# Mutating a minibinder against archaeal uridine phosphorylase

The binder covers a surface of archaeal uridine phosphorylase made of helices, loops and a few strand residues, where aromatic, aliphatic and charged side chains lie close together. The 69-residue minibinder meets it mainly with its second and third helices. None of these designs has been made or assayed, so all structures and binding effects are predictions.

Target sequence: MTDDREYHIGIAPGEIPKLVLLPGDPDRARDIAMKFFDNPEEISKKREYWSFKGKWKGVPVAVCSTGIGCPSAAIAMEELVKVGCTTFLRVGTSGAISRSVNAGDLVIFSGSVRDDGTSRQYVPIQFPAVANPEMVMALTKAAQDSGAKYHVGIGHSKDAFYSEHPDYVADPEGTRRKWEMMRSSRVLATEMEAAALFVIGHLRGVKVGTICVVIGENVENEAKIEGKPPIDELISVALDAITSTKR

Starting binder: SRYRTFEDFYEENGGNPYLAYAQMYFYLRPAVADYLDMDDDDEDLEEIREDLNEAYEDLRRSRRRYLGR

A model of the two together, with the target as the first chain:
């Protein structure tokens, strides 16, 4: 055993491919590797940070779970950068904000509203949390090629899952106005990690993108759940996109 | 339908429609996540999708009736 293993993720330089999918759930990381990778192999399982490697259509790839929330995701991101990863795709679930976004749709973030605490400890609030433009284009092309219903635009990252409903927090009317402002400002969807990943990726000079499947109706959404379950489609779109960046 | 109704949450919350709505909203989120994770060939797929849509229609109808939105 070497002293160069990162403390939280348990990975040493050279042990993990440079192209990494970032689900939140450790079980999802295992399932991605076992279902989608050729020759899947476990790298490490420490805390919420479960990592696997293999190949997708001949290209070395990895997956590492981040846990829930920007603090946990920031640890994974920083340590993965330190061990040599260069290209990252968050694959997650999200709640709809925009009325045009329905459960089962894919959302590709061009950037994310920084409603998290973690990114504020890295840069002032004036700094945007933006996806790598090449990753946005690769995700868009992969989603188009798949025939999936998808949207590209600004997402939202927060620390409190239950703040999605105003009556769960101390200032219901202020919170309702905040969500209405997000909706009227064309924010697509809400999740809990993307803003920190985008900020850290920019600061470390690595490529970061985010794609989520929408799992919830927002308060004002009148649309129905349509079509078949899209989780496999989310993952295959992400893998096609991330491996296209090596060409 | 396999999902609880707005009336169920309404009664559990002493007739408070704001709490009933919030609780049903968060009750349905993991059910949708489970549906989205189902296999394409699961024989219950269509029934579960229809039951989820019925539950959401109940929630939207109740929002309009009890909360005026």
């Amino acid at each position: 055993m070497t002293d160069d293993r990162e403390y939280h993720i348990g990975i040493a330089p050279g042990e993990i491919p440079k192209l990494v999918l970032l689900p939140g759930d450790p079980d999802r990381a295992r399932d991605i590797a076992m279902k989608f990778f050729d020759n899947p192999e476990e790298i490490s399982k420490k805390r919420e940070y479960w990592s696997f490697k293999g190949k997708w259509k001949g290209v070395p790839v990895a997956v590492c779970s981040t846990g829930i929330g920007c603090p946990s995701a920031a640890i994974a991101m920083e340590e993965l950068v330190k061990v040599g990863c260069t290209t990252f795709l968050r694959v997650g679930t999200s709640g709809a904000i925009s009325r045009s976004v329905n459960a089962g749709d894919l959302v590709i973030f061009s950037g994310s509203v920084r409603d998290d605490g973690t990114s504020r400890q890295y840069v002032p609030i004036q700094f945007p949390a933006v996806a790598n433009p090449e990753m946005v284009m690769a995700l868009t092309k992969a989603a188009q090629d798949s025939g999936a219903k998808y949207h590209v635009g600004i997402g939202h990252s927060k620390d409190a899952f239950y703040s999605e409903h105003p009556d769960y927090v101390a200032d219901p009317e202020g919170t309702r106005r905040k969500w209405e402002m997000m909706r009227s400002s064309r924010v697509l969807a809400t999740e809990m990690e993307a803003a920190a990943l985008f900020v850290i990726g920019h600061l470390r000079g690595v490529k970061v993108g985010t794609i989520c499947v929408v799992i919830g109706e927002n308060v004002e959404n009148e649309a129905k759940i349509e079509g078949k379950p899209p989780i496999d489609e989310l993952i295959s779109v992400a893998l096609d996109a991330i491996t296209s960046t090596k060409r | 339908s396999r999902y609880r109704t707005f009336e169920d949450f309404y009664e559990e919350n002493g007739g408070n429609p704001y709490l009933a709505y919030a609780q049903m909203y968060f009750y349905l989120r993991p059910a949708v996540a489970d549906y989205l994770d189902m296999d394409d060939d699961d024989e219950d797929l269509e029934e579960i999708r229809e039951d989820l849509n019925e539950a959401y229609e109940d929630l939207r109808r109740s929002r309009r009736r009890y909360l005026g939105r």

Each variant is built from the best design so far, called the parent, and compared with it. Mutations are always in the binder, and they carry forward only when a variant becomes the parent.

## 1. L36Y

Q: Leu36, on helix 2, lies against the target's Gly104, Ile215 and Ile231. What does tyrosine do here?

A: Computed binding goes up, and this variant becomes the parent. Tyr36 keeps both isoleucine contacts, reaches target Val213, Val214 and Pro230, and hydrogen-bonds to the backbone of Gly104 and Val214. A ring with a polar tip seems to suit a greasy site with accessible backbone.

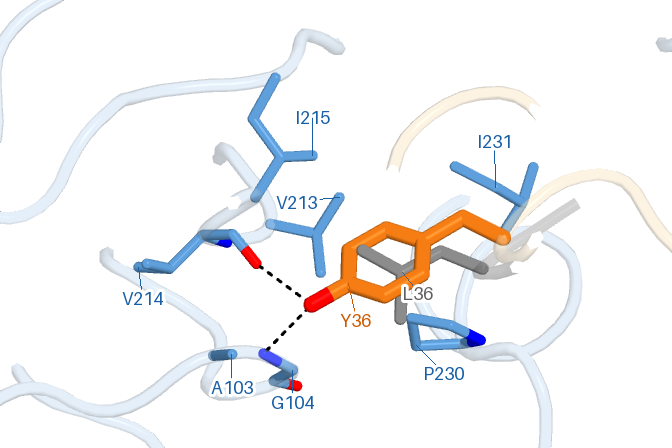
L36Y, with the old side chain gray, the new one orange, and target residues including Gly104, Val214 and Ile231 blue. These views use one predicted model apiece and draw its polar contacts as dashes; only those that persist from model to model count as bonds in the text.

## 2. R29D and Y36W

Q: On helix 2, Arg29 forms a salt bridge with target Glu164, and Tyr36 bonds to the target's backbone. How do aspartate and tryptophan fare?

A: The variant scores far below the parent and cannot be placed reliably. Aspartate may repel Glu164, and tryptophan lacks the hydroxyl, so either could be responsible.

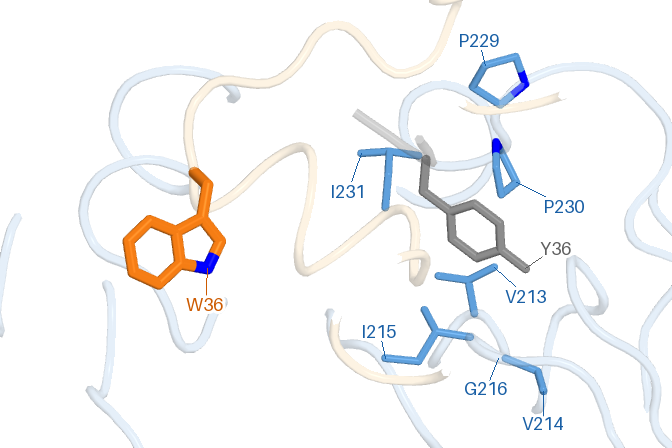
Y36W laid onto the parent's pose, near target Val214, Ile215 and Ile231.

## 3. Y56W and R69K

Q: Tyr56, on helix 3, touches target Glu217 and Ile225, while the terminal Arg69 sits near the like-charged target Arg176. What follows from Y56W with R69K?

A: Computed binding goes down. Trp56 gains target Gly216 and a hydrogen bond to Glu217 but leaves Ile225, and Lys69 only grazes target Glu220. The lost hydrophobic contact may outweigh the gains.

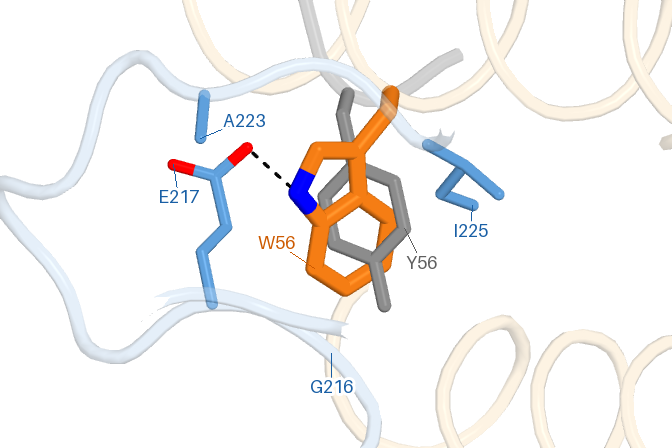
Y56W beside target Gly216, Glu217 and Ile225.

## 4. A22K and L45I

Q: Ala22, on helix 2, rests against target His165 and Tyr168, and Leu45, on helix 3, against Pro229. What if they become lysine and isoleucine?

A: Computed binding drops sharply, leaving no trustworthy pose. Lysine may be too long for alanine's space, though its effect is not isolated.

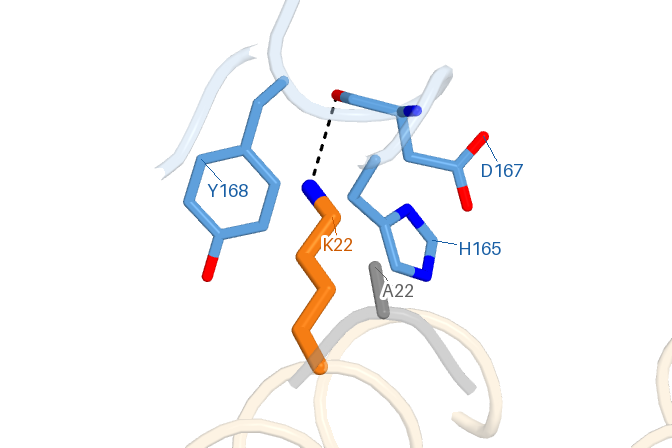
A22K near target His165, Asp167 and Tyr168.

## 5. F26V

Q: Phe26, on helix 2, sits among the target's Phe161, Tyr162, Glu164, His165 and Tyr168. How does valine compare?

A: It scores below the parent, and the binder's placement becomes uncertain. Valine is probably too short to span this aromatic patch.

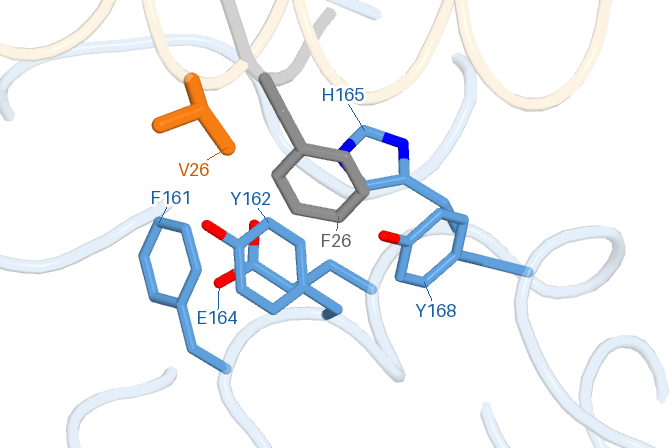
F26V among target Phe161, Tyr162, His165 and Tyr168.

## 6. Y3R

Q: Tyr3, in the binder's opening loop, has no consistent target partner. What is the effect of arginine?

A: Computed binding goes down. Arg3 finds no partner either. The binder's Tyr36 loses its packing against target Val214, but the contacts offer no clear explanation.

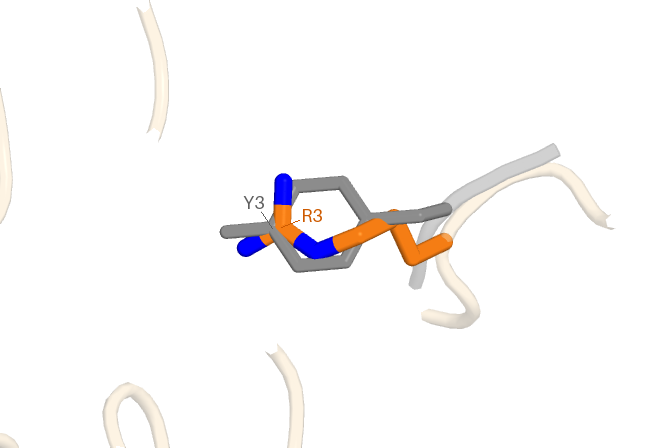
Y3R, with no target residue near enough to draw.

## 7. R64L

Q: Arg64, on helix 3, forms a salt bridge with target Glu222. What happens with leucine?

A: Computed binding holds about level, and the parent stays. Leu64 makes no lasting contact, suggesting that this bridge contributes little.

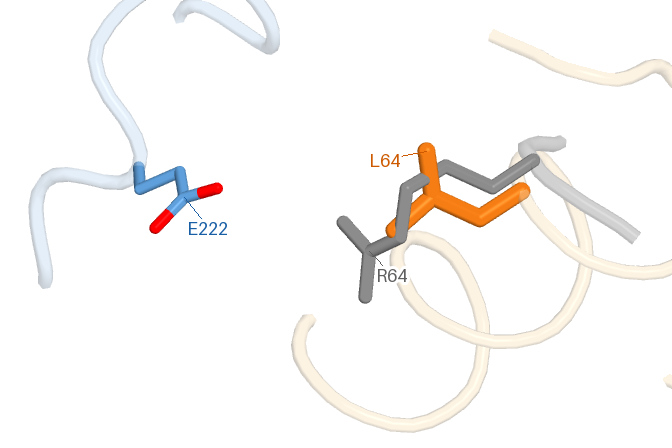
R64L beside target Glu222.

## 8. D37G and Y56N

Q: Asp37, on helix 2, pairs with target Arg28, and Tyr56 leans on target Glu217 and Ile225. How do glycine and asparagine fare?

A: The pair scores far below the parent, with no dependable pose. Glycine removes a charge and may loosen the helix, while asparagine removes a ring. Either could matter.

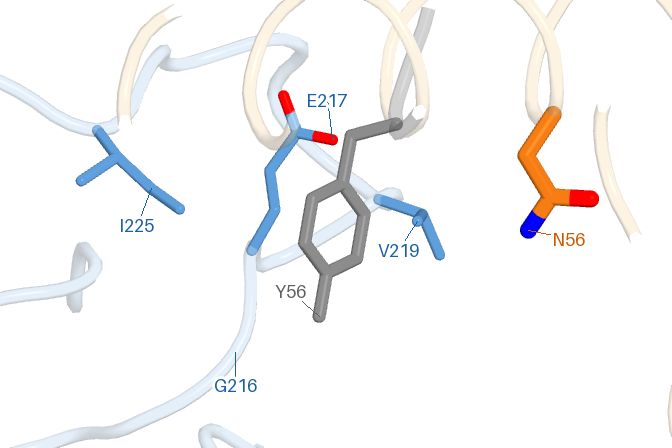
Y56N laid onto the parent's pose, near target Glu217 and Ile225.

## 9. L45F and Y56F

Q: Leu45 touches target Pro229, and Tyr56 touches Glu217 and Ile225. What if both become phenylalanine?

A: Computed binding goes down. Both keep their partners, and Phe45 adds target Lys228, so the contacts do not explain the decline.

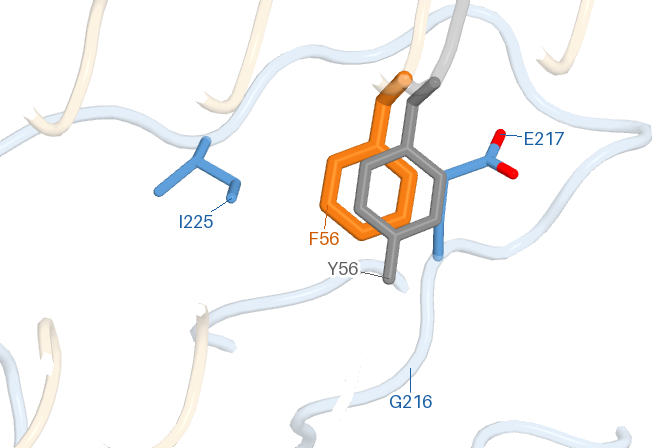
Y56F beside target Gly216, Glu217 and Ile225.

## 10. Y35E and N53T

Q: Tyr35 (helix 2) and Asn53 (helix 3) both touch target Ile225, and hydrogen-bond to the backbone of Gly227 and Ile225, respectively. What do glutamate and threonine do?

A: Computed binding falls steeply, and the pose is unresolved. The pair plausibly loosens the hold on this target loop, since neither replacement matches the original's reach.

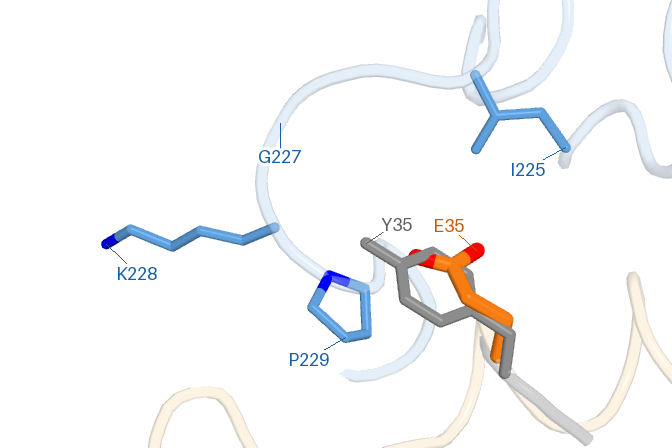
Y35E laid onto the parent's pose, near target Ile225 and Gly227.

## 11. P30F

Q: Pro30, within helix 2, makes no regular contact with the target. How does phenylalanine compare?

A: It scores above the parent and is kept. Phe30 meets target Phe161 and Tyr162, extending the aromatic cluster around the binder's Phe26. Removing proline may also steady the helix.

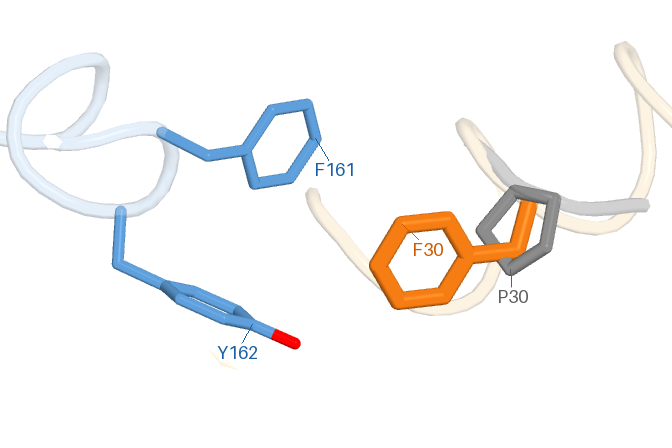
P30F beside target Phe161 and Tyr162.

## 12. R63N

Q: Arg63, on helix 3, brushes target Val219 and Glu220. What does asparagine change?

A: Computed binding goes down, and Asn63 has no consistent partner. Arginine's length and charge may help near this acidic stretch even without close contact.

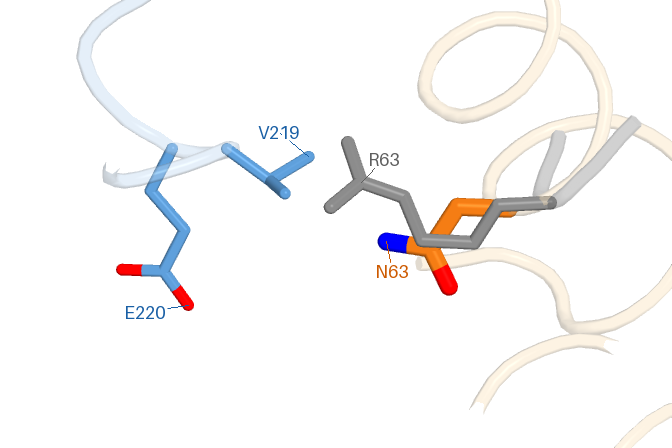
R63N near target Val219 and Glu220.

## 13. A22D and Y56L

Q: Ala22 faces target His165 and Tyr168, while Tyr56 meets Glu217 and Ile225. What comes of aspartate and leucine?

A: The variant lands far below the parent, without a credible pose. A charge at 22 and a missing ring at 56 have each accompanied a large drop before, but neither is tested alone.

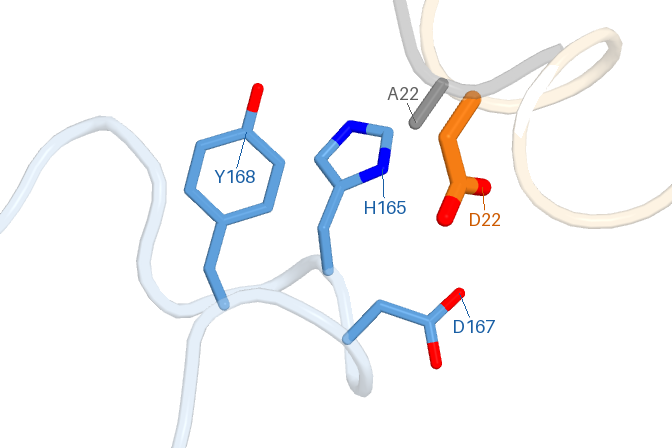
A22D near target His165, Asp167 and Tyr168.

## 14. F26Y and L59F

Q: Phe26 occupies the target's aromatic patch, and Leu59, on helix 3, lacks a regular partner. How do tyrosine and phenylalanine fare?

A: Computed binding goes down. Tyr26 hydrogen-bonds to the backbone of target Tyr162 and His165 but loses Glu164, while Phe59 stays unengaged. Burying the hydroxyl may cost more than its bonds repay, or Phe59 may disturb the binder.

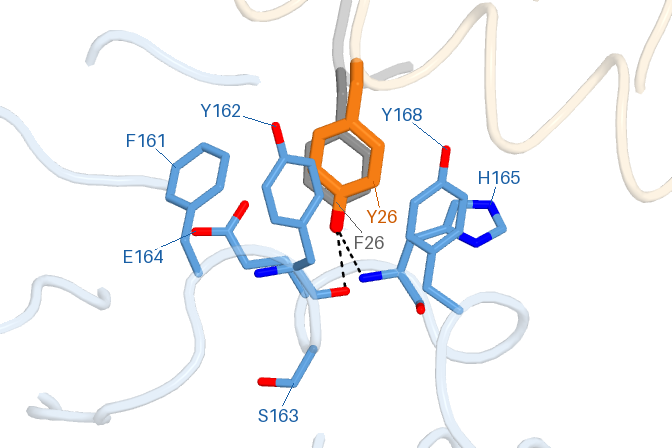
F26Y among target Phe161, Tyr162, Glu164 and His165.

## 15. V32F and Y36L

Q: Val32, on helix 2, touches target Ile215 and Ile225, and Tyr36 bonds to Gly104 and Val214. What results from phenylalanine at 32 with leucine back at 36?

A: The variant scores below the parent. Phe32 adds target Ala103 and Gly216, but Leu36 cannot make the backbone bonds. Variant 1 suggests that the reversal is at least partly responsible.

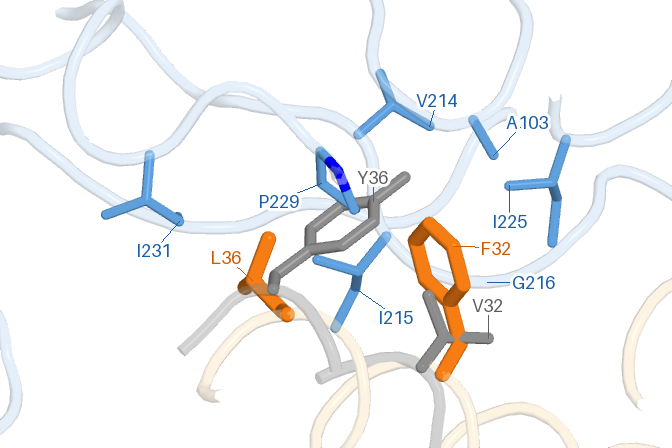
Y36L and V32F near target Ala103, Val214, Ile215 and Ile225.

## 16. D40P and L45A

Q: Asp40, in the loop between helices 2 and 3, lies near target Asp232, and Leu45 touches Pro229. What do proline and alanine do?

A: Computed binding goes up, and both mutations carry forward. Pro40 rests against target Lys228 and Asp232, and Ala45 retains Pro229. The binder's Met38 now reaches Pro229, and its Asp41 pairs with Lys228. Less charge repulsion and a better-seated loop are plausible causes, though neither mutation is isolated.

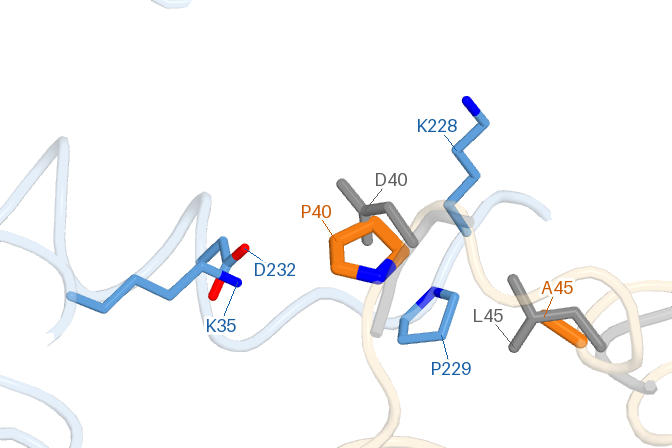
D40P and L45A near target Lys228, Pro229 and Asp232.

## 17. Y18R and V32T

Q: Tyr18, on helix 2, skims target Asp167, and Val32 touches Ile215 and Ile225. How do arginine and threonine compare?

A: The variant scores above the parent and replaces it. Arg18 forms a salt bridge with Asp167, despite nearby target Arg176, and Thr32 keeps both isoleucines. The binder's Tyr35 regains Ile225, while its Tyr56 and Arg60 lose Glu217. The new bridge may help, but the two mutations cannot be separated.

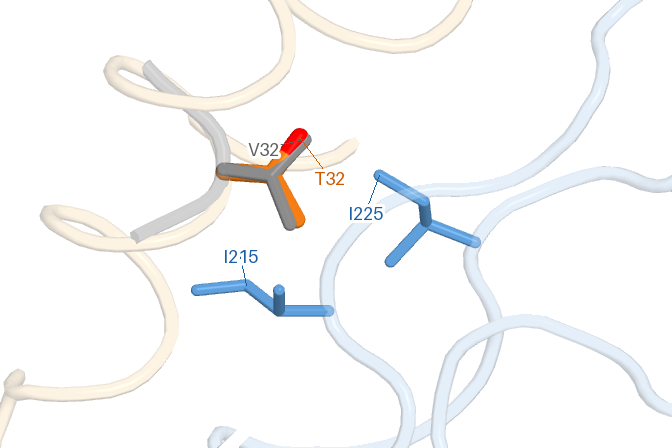
V32T beside target Ile215 and Ile225.

## 18. R69K

Q: Arg69 now forms a salt bridge with target Glu220. What does lysine do alone?

A: Computed binding is essentially unchanged, so the parent stays. Lys69 has no stable partner, making the bridge look dispensable. This also hints that Y56W drove the decline in variant 3, although that parent was different.

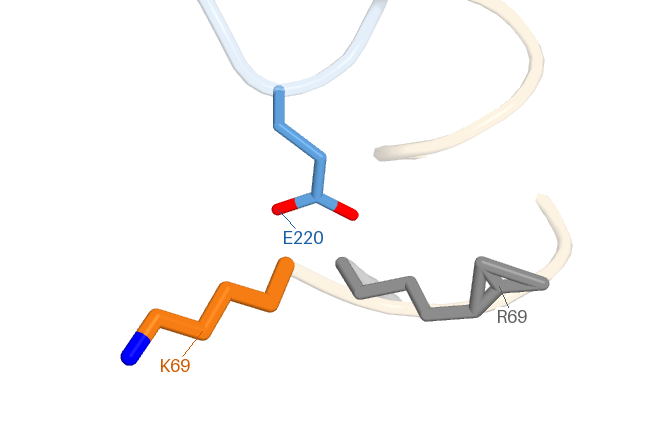
R69K near target Glu220.

## What this target wants from a binder

The best design is variant 17, carrying Y18R, P30F, V32T, L36Y, D40P and L45A. Its computed binding is far above that of the start, and its interface is predicted with confidence.

Final binder: SRYRTFEDFYEENGGNPRLAYAQMYFYLRFATADYYDMDPDDEDAEEIREDLNEAYEDLRRSRRRYLGR

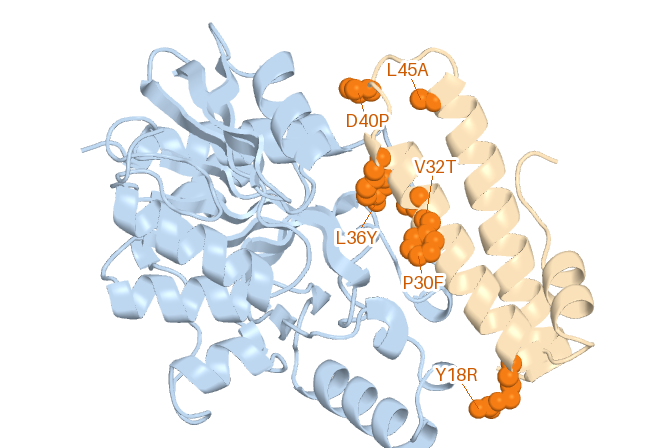
The final complex, with the target pale blue, the binder pale orange and the changed side chains as orange spheres.

The predictions favor aromatic residues along helix 2, and single mutations support this directly. Tyrosine at 36 combines hydrophobic packing with backbone hydrogen bonds, while phenylalanines at 26 and 30 cover the target's Phe161 and Tyr162.

Paired mutations suggest, less firmly, keeping the binder's Ala22 small and retaining Tyr35, Asn53 and Tyr56 around target Ile225. Proline at 40 with alanine at 45 is favored as a pair, as is arginine at 18 with threonine at 32. The favored designs also match charges, with binder Arg29 at target Glu164, binder Asp37 at target Arg28, and binder Arg63 near target Glu220 and Glu222. The bridges from positions 64 and 69 appear optional.

The predictions argue against valine at 26, asparagine at 63 and, for unclear reasons, arginine at 3. More tentatively, they disfavor a charge at 22, an acid at 29 or 35, and replacing the tyrosine at 56.